# Designing a minibinder against a rubrerythrin domain

The target is a rubrerythrin diiron-binding domain-containing protein from Thermotogales, possibly represented here by a single domain.

Target sequence: MTGRELFNIAIKVESAGYAYYSKLSEKSTGQLKEFFKELAEQEREHAKRFEELMKKYQEDQSLATWQNEEVSGYAETYAKAFIFPEIENETVPETIFGALKKAIEVEKDSIIYYNEIKQIVPDPKPIEEIINEEKEHLRKLSEKLQSEDLSTYSEGSMI

The site is mostly helical. One stretch of the target presents Asn8, Ile11, Ser15, Tyr18 and Lys23, another presents Arg44, Ala47, Lys48, Glu51 and Lys55, and a loop adds Glu90. The starting design is an 82-residue minibinder.

Starting sequence: GLSFDTARDLIKKRLKERGLKVTKKNKKKVMKELFAEAEAAGPDSEDEDVKIGAYLNQFYDGDNDDNLDAMIDIIFDDDDDD

All structures and binding outcomes described here come from computation, not from measurement. Each round makes one or more swaps in the incumbent, the best binder so far, and is judged against it.

## Round 1: Binder positions 4, 64, 73 and 76

The swaps are p.Phe4Tyr, p.Asn64Met, p.Asp73Glu and p.Phe76Leu. Phe4 rests against the target's Ile11 and Glu51, and Asn64 hydrogen-bonds to its Glu90. Asp73 engages target Tyr18 and Arg44, while Phe76 has a backbone hydrogen bond with that arginine.

The variant is predicted to bind far worse. Tyr4 reaches target Asn8 and Met54, Met64 trades a hydrogen bond for packing, Glu73 pairs with target Arg44, and Leu76 has no steady partner. The binder shifts, losing contacts from its Tyr55 to target Glu51 and its Phe59 to target Ile11. That displacement may outweigh the gains.

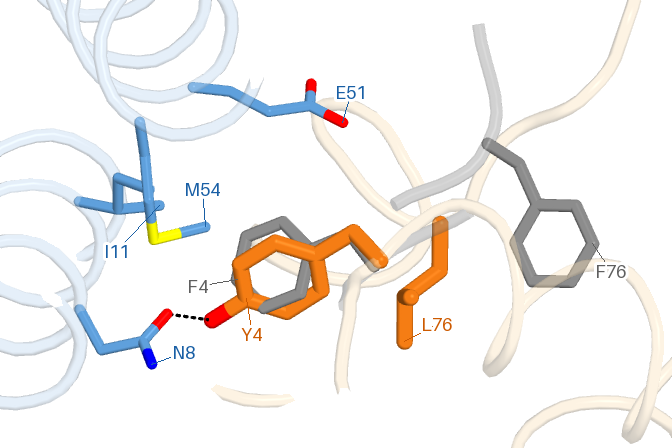
The p.Phe4Tyr and p.Phe76Leu swaps, with the old binder laid onto the new pose, showing old side chains in gray, new ones in orange and target Asn8, Ile11, Glu51 and Met54 in blue. In every panel, a dashed line is a polar contact in that particular model; only those that persist from model to model count as bonds in the text.

## Round 2: Binder positions 66, 76 and 77

Next come p.Asp66Phe, p.Phe76Glu and p.Asp77Tyr. The aspartates form salt bridges with target Lys23 and Lys48, respectively, and Phe76 bonds through the backbone to target Arg44.

The calculation disfavors this set. Phe66 lies against target Ala19 and Lys23, Tyr77 covers target Arg44, Glu45 and Lys48, and Glu76 only grazes the arginine. Added aromatic packing may not repay the lost polar bonds, but no swap can be singled out.

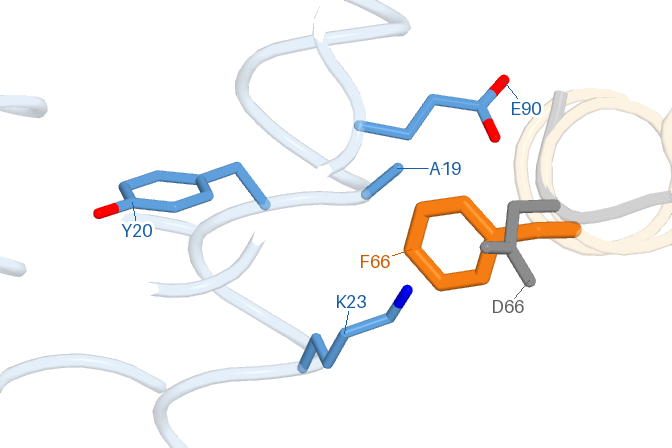
The p.Asp66Phe swap beside target Ala19, Tyr20, Lys23 and Glu90.

## Round 3: Binder positions 2, 4, 55 and 59

This round combines p.Leu2Tyr, p.Phe4Arg, p.Tyr55Met and p.Phe59Thr. Leu2 brushes target Gln58. Phe4 contacts target Ile11 and Glu51, Tyr55 hydrogen-bonds to that glutamate, and Phe59 sits on target Asn8 and Ile11.

Predicted binding is much worse, and no reliable binding arrangement emerges. Removing the aromatic rings around target Ile11 and Glu51 together plausibly dismantles this end of the interface.

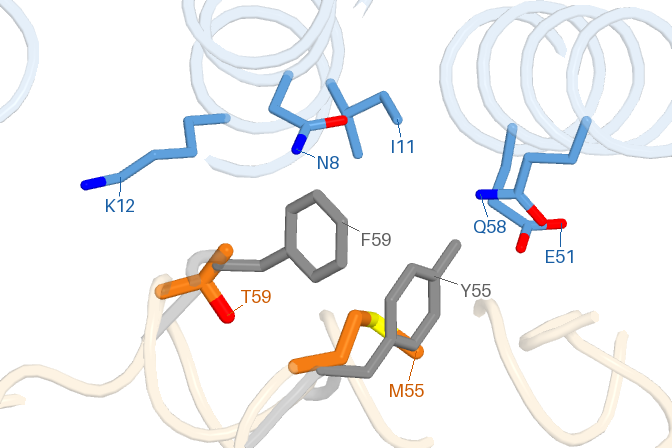
The p.Phe59Thr and p.Tyr55Met swaps, laid onto the earlier design's pose, with target Asn8, Ile11, Lys12, Glu51 and Gln58.

## Round 4: Binder position 59

The lone swap p.Phe59Leu replaces the ring lying on target Asn8 and Ile11.

It is predicted to be damaging. Leu59 reaches the same partners, but the binder's Phe4 loses target Ile11. Leucine is hydrophobic too, so the smaller size and branched shape are the likely problem.

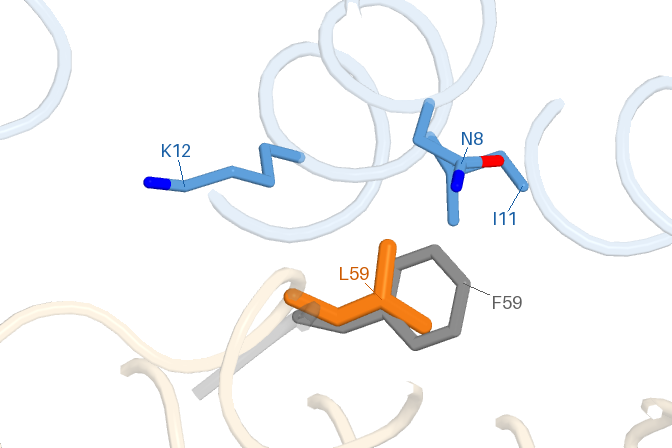
The p.Phe59Leu swap with target Asn8, Ile11 and Lys12.

## Round 5: Binder positions 59, 74, 77 and 78

Here p.Phe59Leu joins p.Ile74Leu, p.Asp77Trp and p.Asp78Glu. Phe59 contacts target Asn8 and Ile11, while Ile74 nestles against target Ser15, Arg44 and Ala47. Asp77 and Asp78 pair with target Lys48 and Arg44, respectively.

The combination is strongly disfavored by the calculation, which cannot place the binder with confidence. Leu59 is already costly alone. Reshaping the central isoleucine and adding a bulky tryptophan may compound the problem, though their shares are unknown.

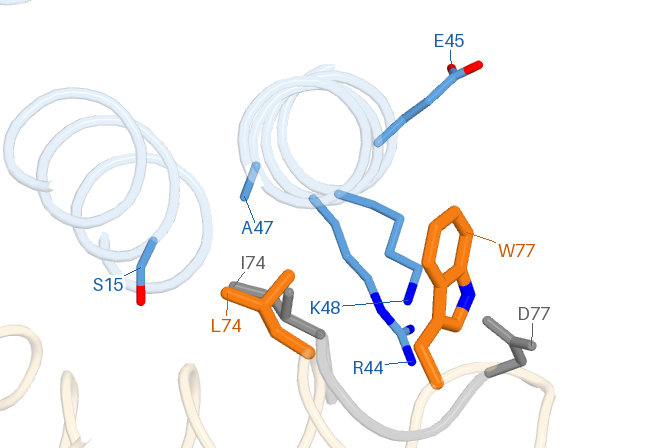
The p.Ile74Leu and p.Asp77Trp swaps with target Ser15, Arg44, Glu45, Ala47 and Lys48.

## Round 6: Binder position 77

The swap p.Asp77Met alters the loop residue that forms a salt bridge with target Lys48.

This design is predicted to bind better and becomes the incumbent. Met77 lies across target Arg44, Glu45 and Lys48. The binder's Asp5 takes up the pairing with Lys48, while its Phe76 loses the backbone bond to Arg44. Charged side chains have nonpolar stems, and flexible methionine probably fits against them well.

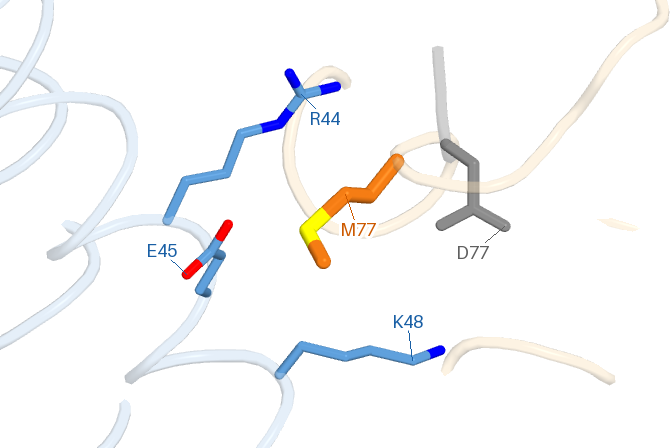
The p.Asp77Met swap among target Arg44, Glu45 and Lys48.

## Round 7: Binder positions 36, 58 and 60

The swaps are p.Ala36Lys, p.Gln58Asn and p.Tyr60Val. Gln58 hydrogen-bonds to target Asn8, and the other two have no lasting target contact.

Together they are predicted to be advantageous, and all join Met77 in the incumbent. Asn58 packs against target Asn8, Val60 skims target Lys12, and Lys36 stays out of contact. The binder's Phe59, Ala70 and Asp78 gain target Met54, Ala19 and Lys48, respectively, while its Phe4 loses Ile11 and its Asp5 loses the Lys48 salt bridge. A subtle reseating may explain the gain, which belongs to the group.

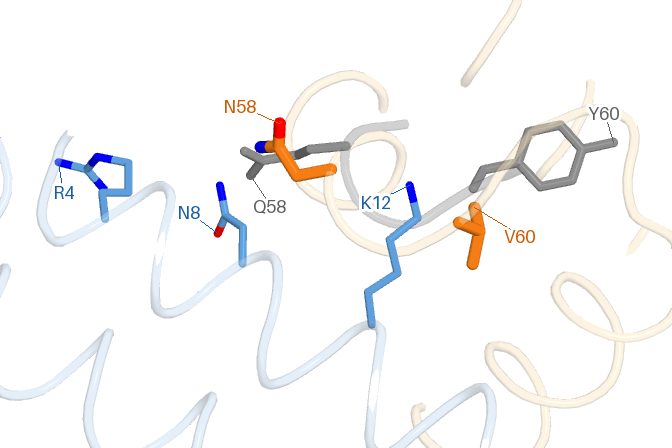
The p.Gln58Asn and p.Tyr60Val swaps near target Arg4, Asn8 and Lys12.

## Round 8: Binder position 66

With p.Asp66Asn, an amide replaces the acid that packs and pairs with target Lys23.

The swap is predicted to be tolerated, with binding about the same, and is not carried forward. Asn66 still leans on target Lys23 and now hydrogen-bonds to target Glu90. That bond may offset the missing salt bridge.

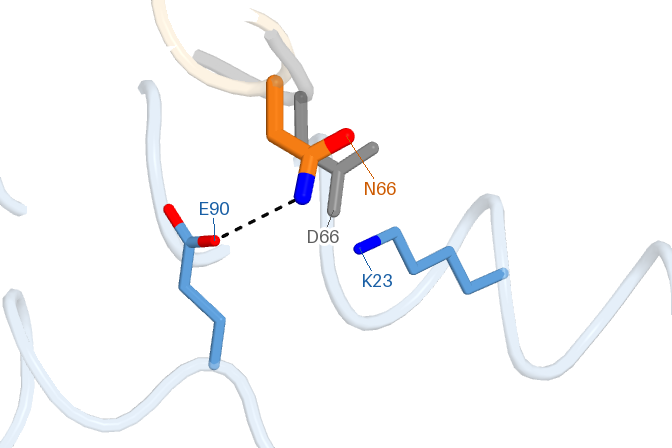
The p.Asp66Asn swap with target Lys23 and Glu90.

## Round 9: Binder position 70

The swap p.Ala70Met enlarges a helix residue that sits against target Tyr18 and Ala19.

The result is predicted to bind far worse. Met70 keeps those partners and adds target Ser15, but the binder's Asn58, Phe59 and Asn64 lose target Asn8, Met54 and Glu90, respectively. The longer side chain probably acts as a wedge where the helices approach closely.

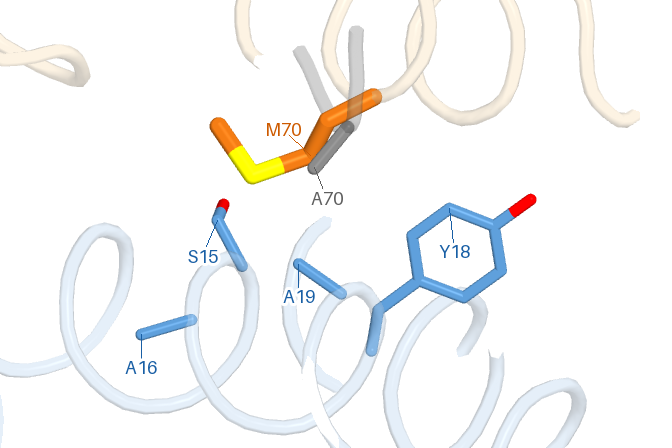
The p.Ala70Met swap against target Ser15, Ala16, Tyr18 and Ala19.

## Round 10: Binder positions 2, 8, 46 and 67

This round brings p.Leu2Pro, p.Arg8Lys, p.Glu46Lys and p.Asn67Gln. Leu2 lightly touches target Glu51 and Gln58, and Asn67 grazes target Ser15 and Ala16. The binder's Arg8 and Glu46 have no steady target partners.

The calculation favors the set, and all four enter the incumbent. Only Gln67 reaches the target, brushing Lys12 and Glu90, and the binder's Phe59 loses target Met54. The contacts do not explain the gain; an effect on the binder's own fold or charge is possible.

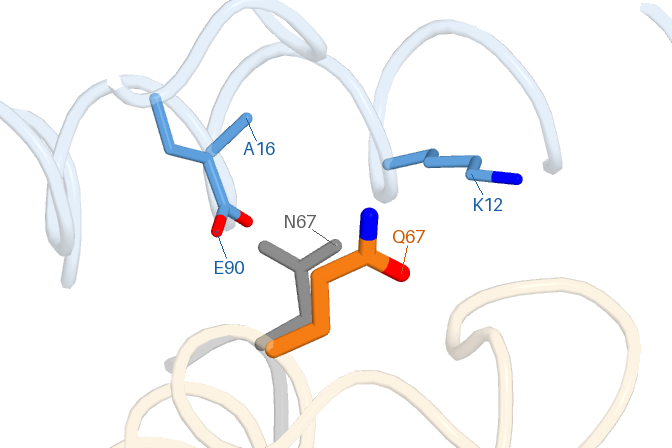
The p.Asn67Gln swap near target Lys12, Ala16 and Glu90.

## Round 11: Binder position 5

In p.Asp5Ser, the outgoing aspartate makes only slight contact with target Lys48.

The swap is predicted to be severely damaging. Ser5 has no steady target contact, a change too small to explain the result. Longer-range attraction to the target's Lys48 and Lys55 may matter, since Asp5 pairs with each in earlier models.

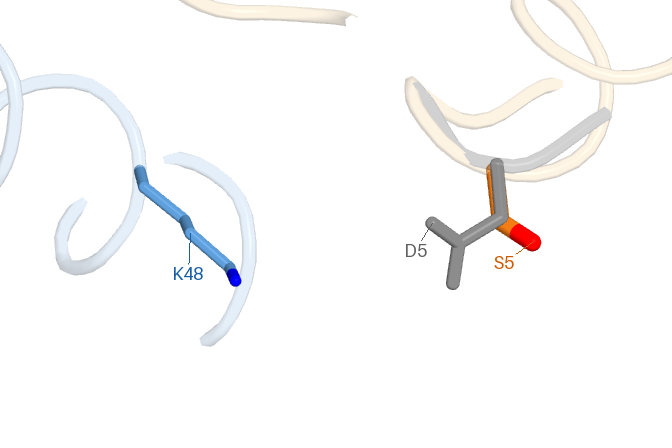
The p.Asp5Ser swap near target Lys48.

## Round 12: Binder position 59

The swap p.Phe59Leu is now made in the updated incumbent, where Phe59 still rests on target Asn8 and Ile11.

It is again predicted to bind worse. Leu59 keeps both partners, but the binder's Tyr55 loses target Glu51 and Met54, and its Asn58 loses target Asn8. The ring seems to help its neighbors stay seated.

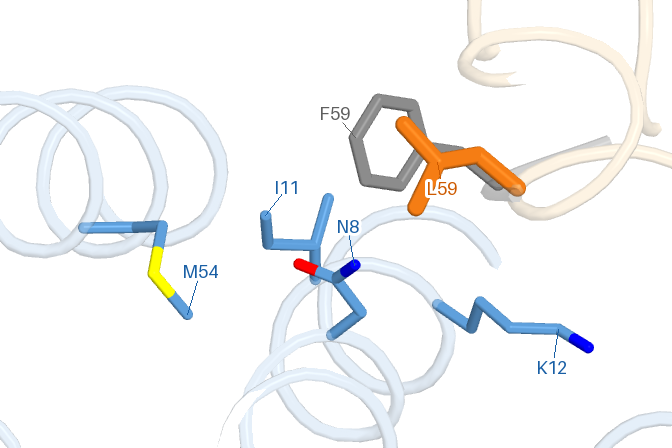
The p.Phe59Leu swap with target Asn8, Ile11, Lys12 and Met54.

## Round 13: Binder position 59

With p.Phe59Thr, a small polar residue replaces the same ring over target Asn8 and Ile11.

The calculation disfavors it heavily. Thr59 touches both residues, yet the binder's Tyr55 and Asn58 lose the same contacts as with leucine, and gains elsewhere do not compensate. The order of phenylalanine, then leucine, then threonine suggests that this spot rewards a broad hydrophobic surface.

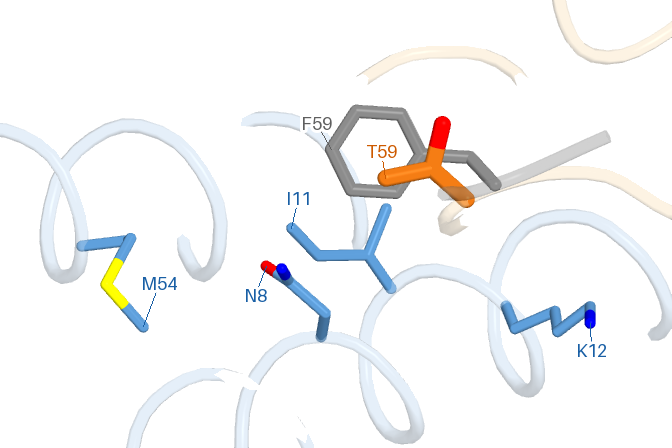
The p.Phe59Thr swap with target Asn8, Ile11, Lys12 and Met54.

## Round 14: Binder position 76

The swap p.Phe76Val shrinks a residue that now only grazes target Arg44.

Binding is predicted to be worse. Val76 has no lasting target contact, and the binder's Met77 loses target Glu45. Phenylalanine may support the end of its helix and so position the methionine, which would also fit the losing sets containing leucine or glutamate here.

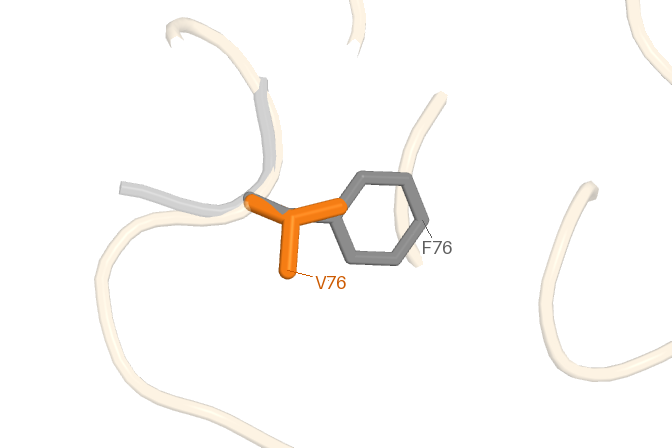
The p.Phe76Val swap, with no target residue near enough to be drawn.

## Round 15: Binder positions 6, 64, 71 and 77

The swaps are p.Thr6Asp, p.Asn64Asp, p.Met71Phe and p.Met77Asp. Thr6 has no steady target partner, Asn64 hydrogen-bonds to target Glu90, and Met71 brushes target Ile11 and Ser15. Met77 covers target Arg44, Glu45 and Lys48.

The set is predicted to be damaging. Asp6 remains out of contact, Phe71 skims target Ser15, and Asp64 puts a negative charge beside target Glu90. Asp77 makes polar bonds with target Arg44 and Lys48 but gives up the packing. That reverses the favorable swap of round 6, and charge repulsion may add to the cost.

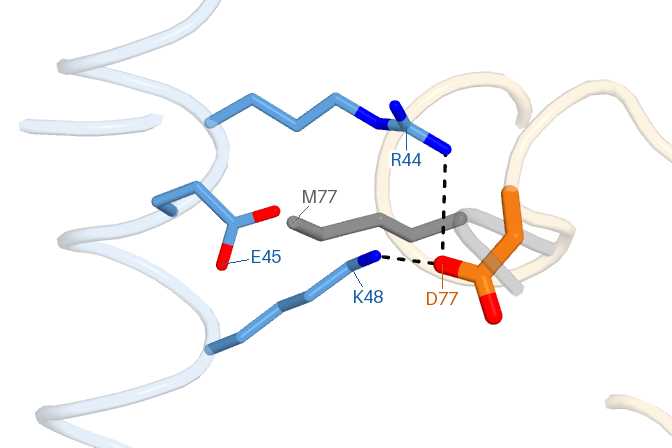
The p.Met77Asp swap with target Arg44, Glu45 and Lys48.

## Round 16: Binder position 64

The swap p.Asn64His changes the loop residue that hydrogen-bonds to target Glu90.

Predicted binding is essentially unchanged, so the incumbent stands. His64 keeps the bond and adds packing, and the binder's Gln67 also bonds to that glutamate. Histidine and asparagine can both donate a hydrogen bond, which may be what matters here.

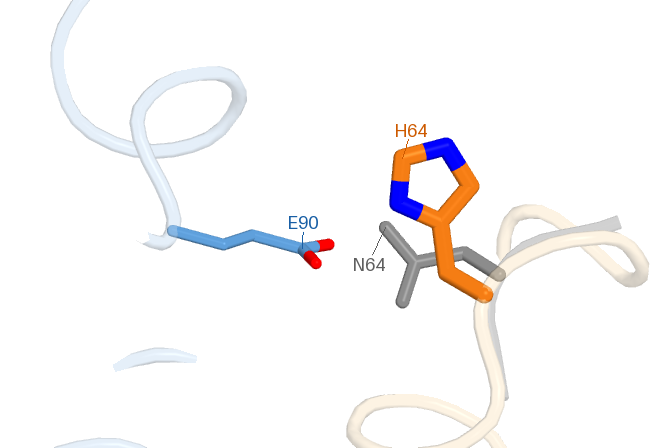
The p.Asn64His swap beside target Glu90.

## Round 17: Binder position 80

The swap p.Asp80Glu lengthens a tail residue with no stable target contact.

It is predicted to be tolerated without benefit and is not kept. Glu80 forms a salt bridge with target Arg44, but an exposed ion pair from a probably mobile tail may be worth little.

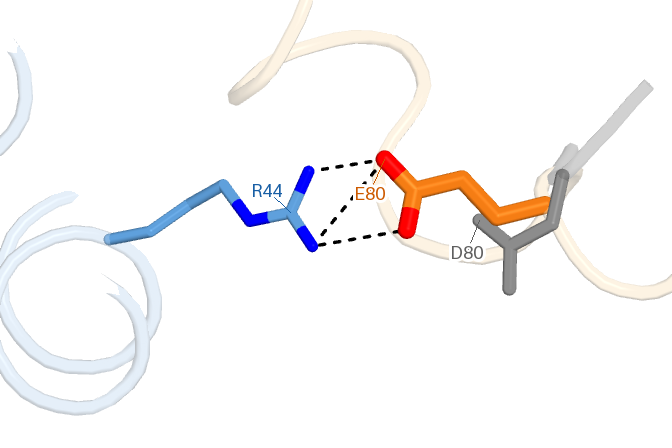
The p.Asp80Glu swap with target Arg44.

## What the predictions favor

The best design is the incumbent from round 10, carrying the swaps of rounds 6, 7 and 10. It is predicted to bind far better than the start, with a confidently modelled interface.

Final sequence: GPSFDTAKDLIKKRLKERGLKVTKKNKKKVMKELFKEAEAAGPDSKDEDVKIGAYLNNFVDGDNDDQLDAMIDIIFMDDDDD

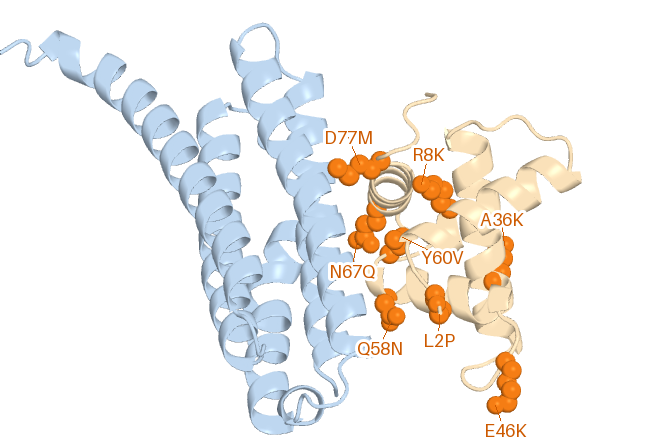
The whole final complex, with the target pale blue, the binder pale orange and side chains that differ from the start as orange spheres.

At one end of the site, the predictions favor a large aromatic at binder position 59, over target Asn8 and Ile11. The binder's Phe4 and Tyr55 remain against target Glu51, although neither is tested alone. In the middle, small Ala70 is preferred beside target Tyr18, with Asp73 and Ile74 retained near target Arg44. At the other end, flexible, nonpolar Met77 suits target Arg44, Glu45 and Lys48.

The polar edge looks more forgiving. Binder position 64 accepts asparagine or histidine facing target Glu90, and position 66 accepts aspartate or asparagine facing target Lys23.

The predictions argue against shrinking binder Phe59 or Phe76, adding bulk at position 70, or exchanging Asp5 for serine. Less certainly, they discourage an acid at position 64. Across these models, a new contact is a poor guide by itself, and a slight contact does not make a residue dispensable.